The target was a GNAT family N-acetyltransferase from Vibrio vulnificus.

Target sequence: ERIQERQSEAGWFYIHIWLDGKLVGQLEFRSFSPEPETGYVHLVYLLPEVRGSGLSQQVQVYLESELARAGCNRAVLSVSRTNARALRFYKRNGWVYCCANPKHDETDFYQLQLRA

Starting nanobody, numbered sequentially along the chain: QVQLQESGGGLVQAGGSLRLSCAASGSIFSSNPMGWYRQAPGKEREFVAGIVGYELTNYADSVKGRFTISRDNAKNTVYLQMNSLKPEDTAVYYCAVSLNSFFEYWKDAGDDMNYWGQGTQVTVSS

Modelled complex:
């Protein structure tokens, strides 16, 4: 119900998610990457008791807004090629396959276009 | 690529303590979820403890209150402090890391984990 930002470095965002005074999630992302105007999502994690509540959609809206405000027109994330559950979630939420991750076998990047 | 190396296993009497370490090398970020799993002879691998960031920890019910997971991100190292050990804790303990940006579950099979250590034996005698 409440998102609290804890930023420690320029371009890095460390976000705690609170519901009724309890820490229920953590976001970590950055507004830069090797690609111009492209943010990178490192972590989206919610505790099991808050899943299915619509909070994950709110988190994605927040993440898109913050990256766009920081000047990004695109975001990328990484996912195991075999993680069917995560892939279904990403595809439902507008993420599209980008490319294989060259640093880690069996891992792909997915991308999301952000509104200007 | 990522390599994980466990250490700290050994033989201990019931009621004793051990501290496991897992050192990670390679291309990982401090935000990557890391966890401990174990497999006893003749049993399926099971989740023991996991950590996301510095603060978001999860434990299997069988170890809650006895085991504590912690993380030193400066050294890319995760620790498992195991207190009040029981013979039932006897197993090979594995460290694992996930590279998935969206992380949902700590599952016994470790389906979301991308790299695994080679394991360290913990033996608890009665």
């Amino acid at each position: 119900e409440r998102i609290q930002e804890r930023q420690s470095e320029a371009g890095w965002f460390y976000i705690h998610i609170w519901l009724d005074g309890k820490l229920v999630g953590q976001l970590e992302f950055r507004s830069f990457s090797p690609e111009p105007e492209t943010g990178y999502v490192h972590l989206v994690y919610l505790l099991p008791e808050v899943r299915g509540s619509g909070l994950s959609q709110q988190v994605q809206v927040y993440l898109e807004s913050e990256l766009a405000r920081a000047g990004c027109n695109r975001a990328v994330l990484s996912v195991s090629r075999t993680n069917a559950r995560a892939l279904r979630f990403y595809k439902r939420n507008g993420w599209v396959y980008c490319c294989a991750n060259p640093k880690h076998d069996e891992t792909d990047f997915y991308q999301l276009q952000l509104r200007a | 690529q990522v390599q994980l190396q466990e250490s700290g296993g050994g033989l201990v009497q019931a009621g004793g303590s051990l501290r496991l370490s897992c050192a990670a090398s390679g291309s990982i970020f401090s935000s990557n979820p890391m966890g401990w799993y174990r497999q006893a002879p003749g049993k399926e691998r099971e989740f023991v403890a996991g950590i996301v960031g510095y603060e978001l920890t999860n434990y299997a019910d069988s170890v809650k209150g006895r085991f504590t997971i912690s993380r030193d991100n400066a050294k890319n190292t995760v620790y498992l402090q195991m207190n009040s050990l029981k013979p039932e804790d006897t197993a090979v303990y594995y460290c694992a890391v996930s590279l998935n940006s969206f992380f949902e579950y700590w599952k016994d099979a470790g389906d979301d984990m991308n790299y695994w250590g080679q394991g360290t034996q913990v033996t608890v005698s009665s």

All structures and binding effects here, however plausible, were computed predictions rather than measurements.

## Design 1: Positions 56 and 101

Leu56Tyr/Ser101Pro was flagged for a possible large loss of affinity against the starting nanobody. Leu56 had rested on target Leu23, Gly25, Gln26 and Tyr45, while Ser101 had made backbone-to-backbone hydrogen bonds with target Val44 and Ser78. The variant could not be placed reliably. Proline lacks an amide hydrogen and could have broken that pairing, although the bulkier tyrosine may have contributed.

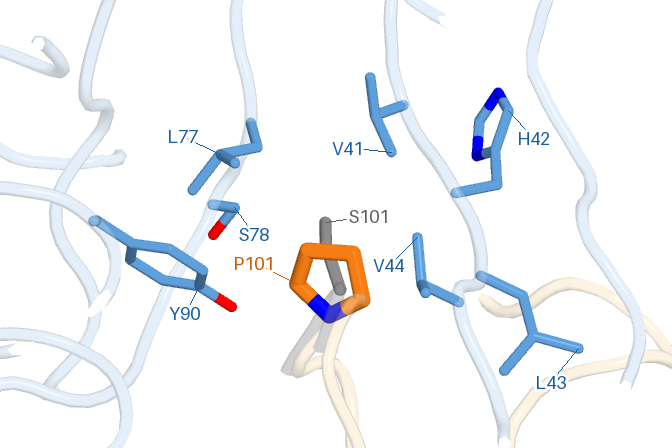
Ser101Pro beside target Val44 and Ser78, with the old side chain gray, the new one orange and target residues blue. In every panel, a dashed line is a polar contact in that particular model; some don't hold up in repeat predictions, and the text doesn't count them.

## Design 2: Positions 104 and 105

Glu104Asp/Tyr105Asp left the binder, by prediction, about as potent at binding as the start. Asp104 kept the salt bridge to target Arg85 and added one to Arg51, but position 105 lost its hydrogen bond and packing with Arg85. Gains and losses perhaps cancelled, and the starting nanobody remained the current lead.

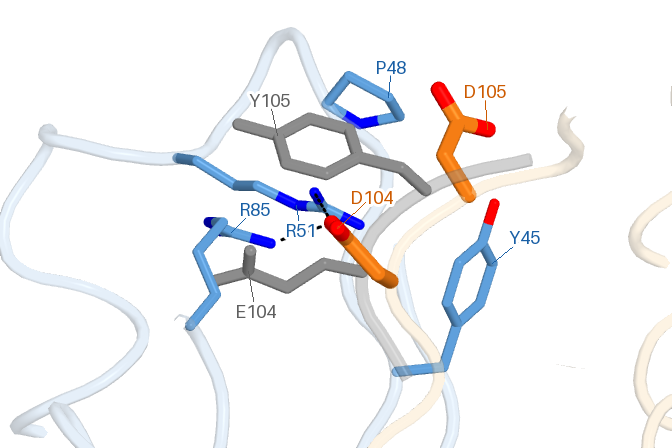
Glu104Asp/Tyr105Asp with target Pro48, Arg51 and Arg85.

## Design 3: Positions 100 and 115

Asn100Ser/Tyr115Ser rendered the modelled binder less potent at binding. Asn100 had hydrogen-bonded to target Ser80 and Asn83, and Tyr115 had both bonded to and leaned on target His104. Serine may have been too short for either job, but there was no dependable complex to confirm this.

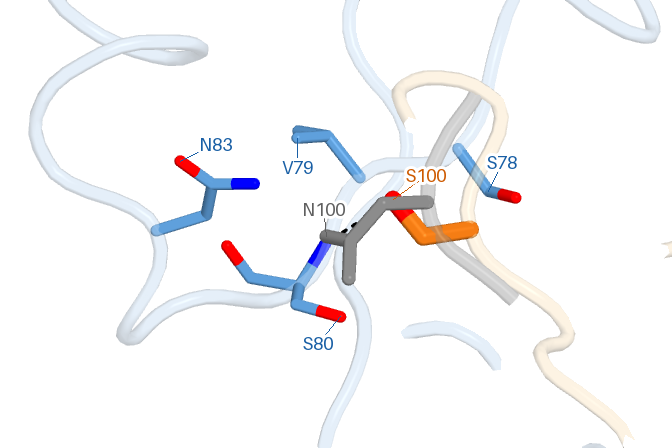
Asn100Ser with target Ser80 and Asn83.

## Design 4: Positions 52 and 56

On evaluation, Val52Met/Leu56Glu was predicted to bind far more weakly than the current lead. Val52 and Leu56 had covered a largely nonpolar target patch including Leu23, Leu43 and Tyr45. No convincing binding mode emerged. Burying a charge there could have been costly, as could accommodating the longer methionine.

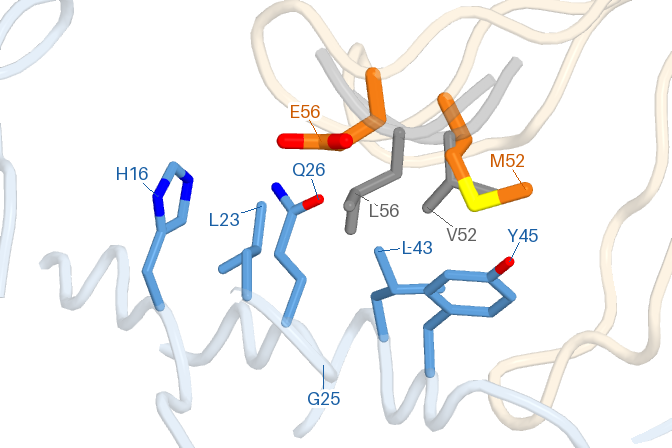
Val52Met/Leu56Glu with target Leu23, Leu43 and Tyr45.

## Design 5: Positions 30, 54 and 101

Ser30Arg/Tyr54Asp/Ser101Ala was flagged for a possible affinity gain and became the current lead. Positions 30 and 54, previously without lasting contacts, both reached target Tyr14: Arg30 lay against it and Asp54 hydrogen-bonded to it. Ala101 gave up serine's side-chain hydrogen bonds but preserved the backbone pairing and nestled against target Leu77, a plausible partner for a methyl group. The credit could not be divided among the swaps.

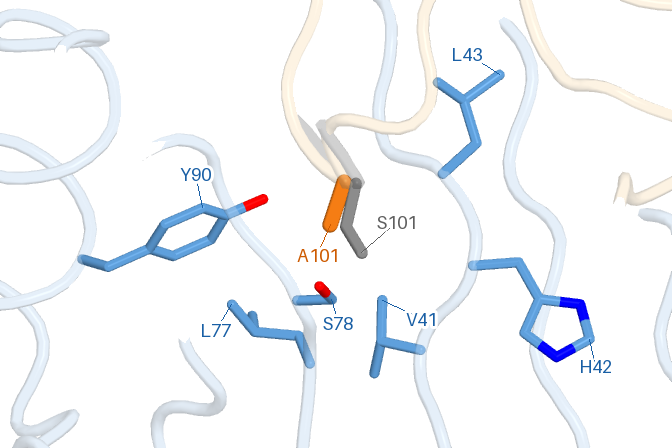
Ser101Ala with target Leu77, Ser78 and Tyr90.

## Design 6: Positions 101 and 112

Ala101Pro/Asp112Ile appeared, in the prediction, to make binding far weaker than the current lead's, with no trustworthy placement. Asp112 had only grazed target Asn83, whereas Ala101 had paired with the backbones of target Val44 and Ser78. Suspicion again fell on proline, though it had a companion swap here too.

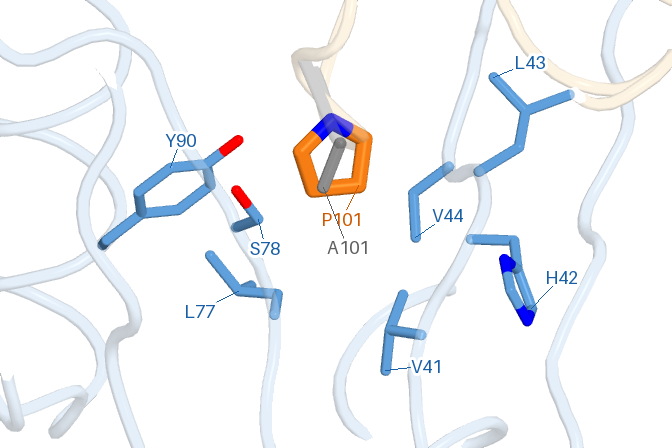
Ala101Pro with target Val44, Leu77 and Ser78.

## Design 7: Positions 29 and 52

Phe29Trp/Val52Gly rendered predicted binding far weaker. Phe29 had sat against target Tyr40 and His42, and Val52 against target Tyr45. The new geometry was uncertain. Tryptophan might have crowded its site, while glycine removed a packing side chain and might have loosened CDR2.

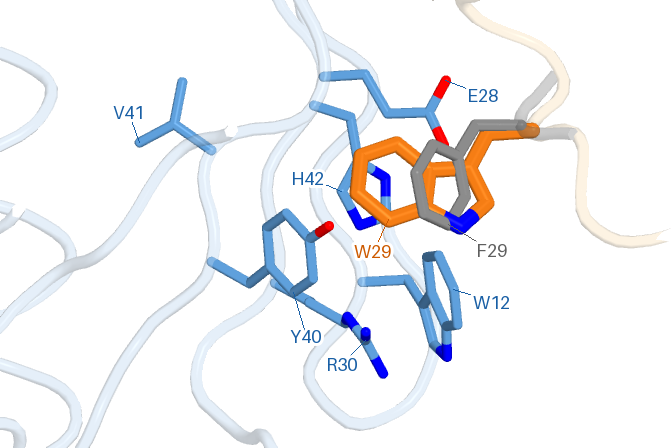
Phe29Trp, overlaid on the earlier design's pose, with target Trp12, Tyr40 and His42.

## Design 8: Positions 29 and 33

Once evaluated, Phe29His/Pro33Ile was expected to bind more weakly than the current lead. His29 touched target Trp12 and His42, and Ile33 kept proline's contact with target Leu43. Elsewhere, binder Asp54 lost its hydrogen bonds to target Tyr14, and binder Ser31 its backbone bond to target Glu28. These CDR1 swaps seemed to disturb neighbouring polar contacts.

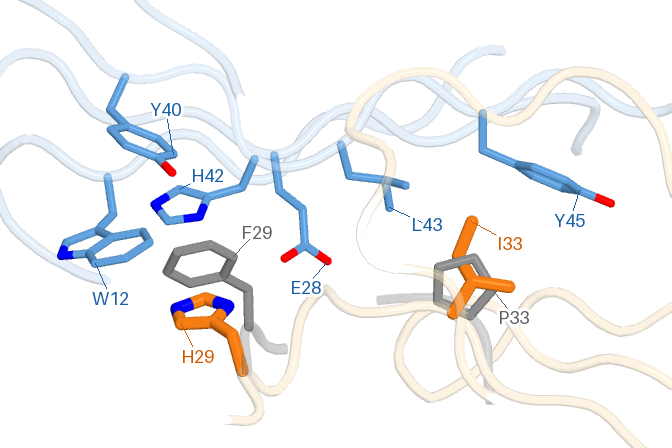
Phe29His/Pro33Ile with target Trp12, His42 and Leu43.

## Design 9: Positions 29 and 100

The flag on Phe29Tyr/Asn100Asp was a predicted affinity gain, and both swaps were carried forward. Tyr29 kept target His42 and exchanged Tyr40 for Trp12. Asp100 retained the hydrogen bonds to target Ser80, added one to Asn83 and packed against Val79. A carboxylate, being a strong acceptor, plausibly suited this cluster of donors, though its effect was not isolated.

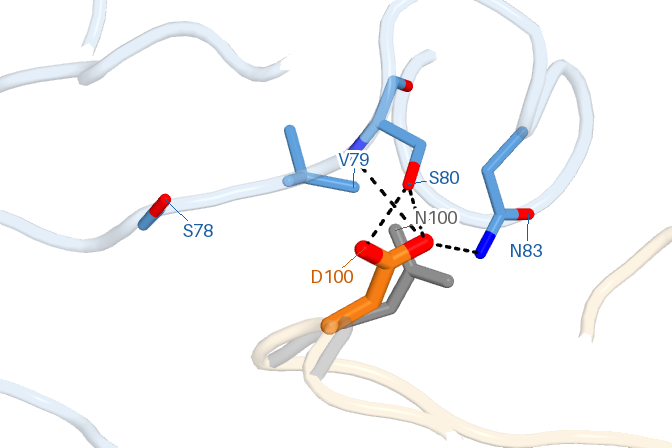
Asn100Asp with target Val79, Ser80 and Asn83.

## Design 10: Positions 104 and 112

Glu104Asp/Asp112Gly looked, by computation, more potent at binding and became the current lead. Asp104 bridged target Arg51 and Arg85, just as Glu104 had by then, and position 112 had no stable partner before or after. Binder Ser31 gained a hydrogen bond to target Gln26, but the contacts otherwise did little to explain the improvement.

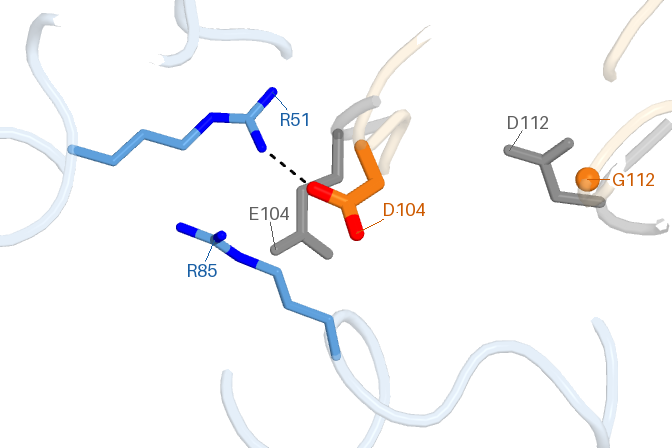
Glu104Asp/Asp112Gly with target Arg51 and Arg85.

## Design 11: Positions 100 and 102

Asp100Asn/Phe102Leu made the modelled binder far less potent at binding. Asn100 lost touch with target Val79 and Asn83. Leu102 still occupied the target pocket of Val44, Ala86, Phe89 and Tyr90, but no longer reached Arg85, and its backbone bond moved from Asn83 to Tyr90. Either the lost charge or a less completely filled pocket could have mattered.

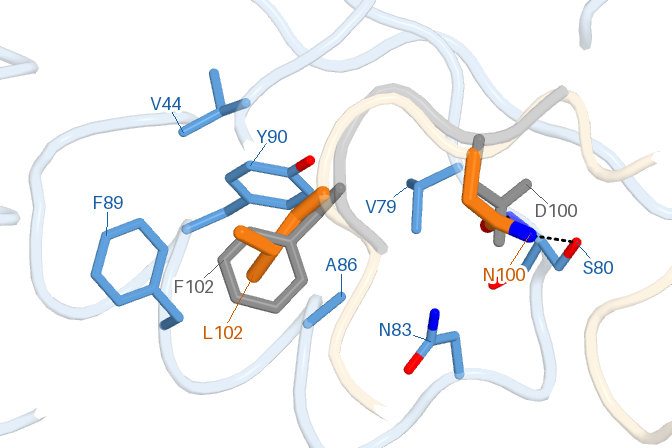
Asp100Asn/Phe102Leu with target Ser80, Asn83, Phe89 and Tyr90.

## Design 12: Positions 29 and 105

Evaluation of Tyr29Phe/Tyr105Leu predicted much weaker binding than the current lead's. Phe29 kept target Trp12 and His42, and Leu105 settled against target Pro48, which tyrosine had merely brushed. Binder Ser31 and Val52 stopped packing against target Gln26, but such modest changes did not account for so large a drop.

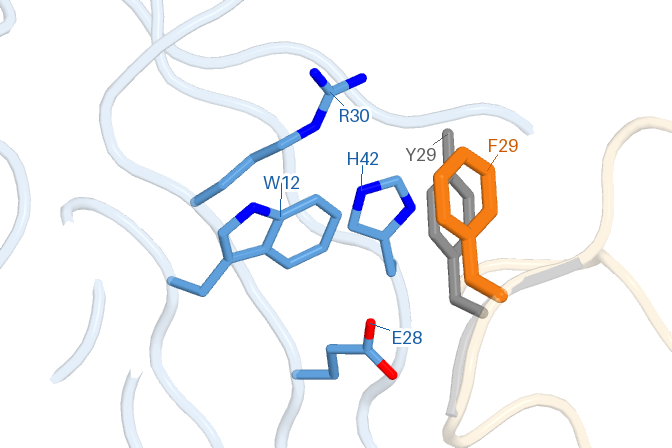
Tyr29Phe with target Trp12 and His42.

## Design 13: Positions 30, 31 and 53

Arg30Tyr/Ser31Thr/Gly53Pro drew a flag for a possible large affinity loss. Arg30 had lain against target Gln7 and Tyr14, whereas Tyr30 only skimmed Tyr14. Ser31 had engaged target Gln26, Glu28 and Leu43, but Thr31 held only Glu28. Pro53 gained a backbone hydrogen bond to target Gln26, apparently too little to offset the thinner CDR1 contacts.

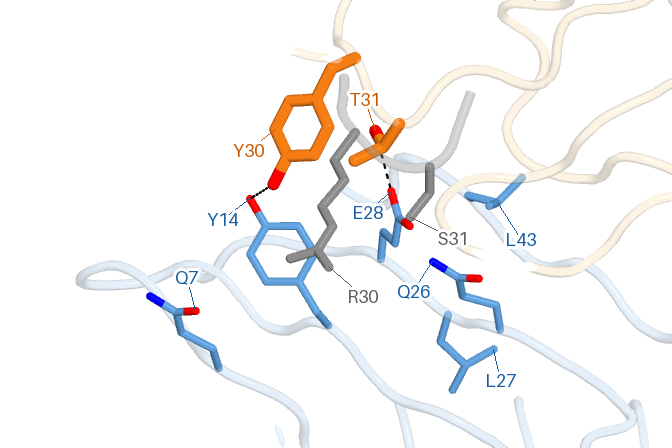
Arg30Tyr/Ser31Thr with target Gln7, Tyr14, Gln26 and Glu28.

## Design 14: Positions 100 and 105

Asp100Asn/Tyr105Met was predicted to leave the binder far less potent at binding than the current lead. Met105, like the tyrosine before it, made only glancing contacts. Asn100 again lost the hydrogen bond to target Asn83, which strengthened the case for aspartate without proving it.

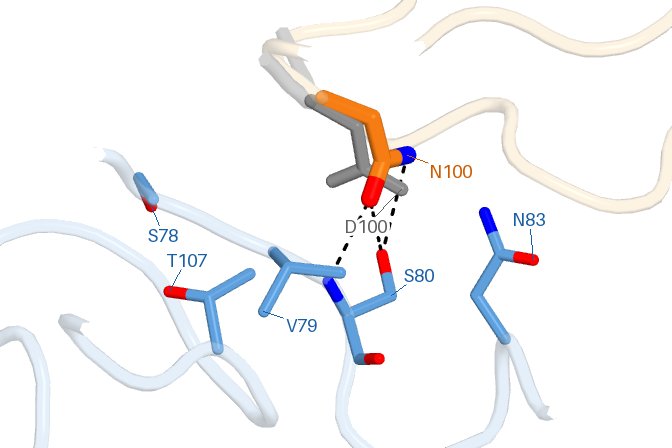
Asp100Asn with target Val79, Ser80 and Asn83.

## Design 15: Positions 29 and 105

Tyr29Leu/Tyr105Met rendered predicted binding stronger and became the current lead. Leu29 kept target Trp12 and His42 and added packing against Glu28, so an aromatic ring seemed unnecessary there. Met105 now rested on target Pro48, a reasonable match for a flexible, nonpolar side chain. Since methionine had also appeared in the preceding loss, its own contribution remained unclear.

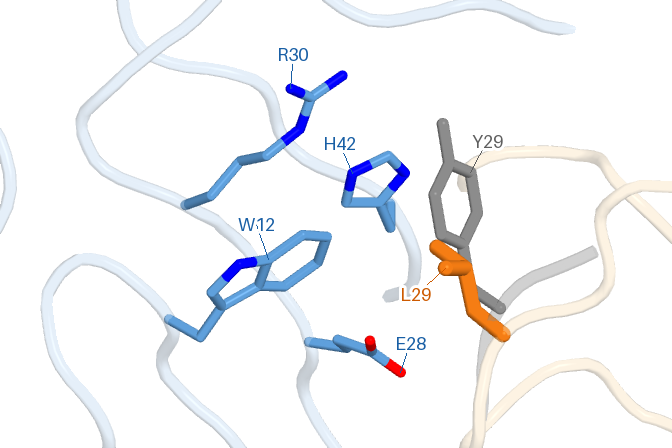
Tyr29Leu with target Trp12, Glu28 and His42.

## Design 16: Positions 29 and 115

When evaluated, Leu29Lys/Tyr115Thr was computed to bind far more weakly than the current lead. Lys29 scarcely reached target Trp12 and His42 and formed no salt bridge with Glu28. Thr115 lost both the hydrogen bond and the packing with target His104. Lysine was probably too polar for its site, threonine too short, or both.

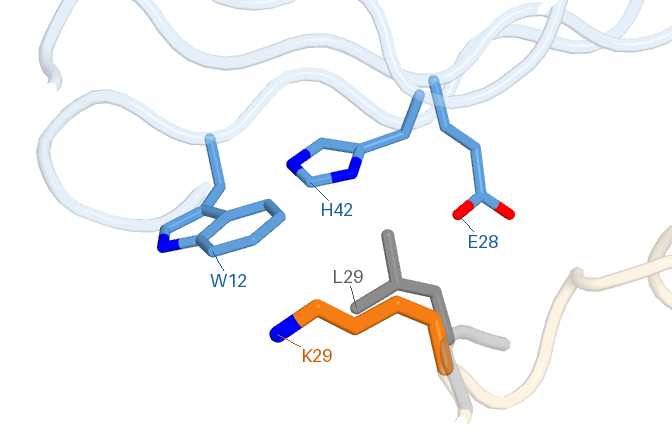
Leu29Lys with target Trp12, Glu28 and His42.

## What the predictions favored

Design 15 was the overall best, predicted to bind far better than the start. It carried Phe29Leu/Ser30Arg/Tyr54Asp/Asn100Asp/Ser101Ala/Glu104Asp/Tyr105Met/Asp112Gly.

Its sequence: QVQLQESGGGLVQAGGSLRLSCAASGSILRSNPMGWYRQAPGKEREFVAGIVGDELTNYADSVKGRFTISRDNAKNTVYLQMNSLKPEDTAVYYCAVSLDAFFDMWKDAGDGMNYWGQGTQVTVSS

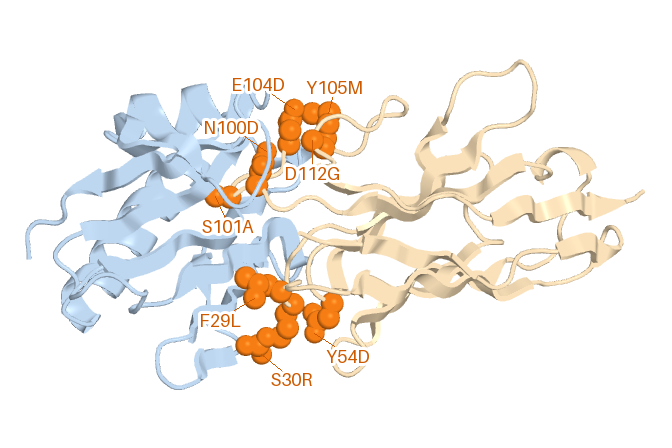
The whole final complex, with the target pale blue, the binder pale orange and side chains differing from the start as orange spheres.

Because swaps always came in groups, these preferences were inferences. In CDR3, the predictions favored aspartate at 100 for target Ser80 and Asn83, and a small residue at 101 whose backbone could pair with target Val44 and Ser78. They also favored phenylalanine at 102 against target Phe89 and Tyr90, an acid at 104 between target Arg51 and Arg85, and tyrosine at 115 on target His104.

In CDR1 and CDR2, they favored leucine at 29 against target Trp12 and His42, Arg30 and Asp54 around target Tyr14, Ser31 beside target Glu28, and nonpolar Val52 and Leu56 over target Tyr45. They disfavored designs with proline at 101, a return to asparagine at 100, charge at 29 or 56, or smaller side chains at 52, 102 or 115.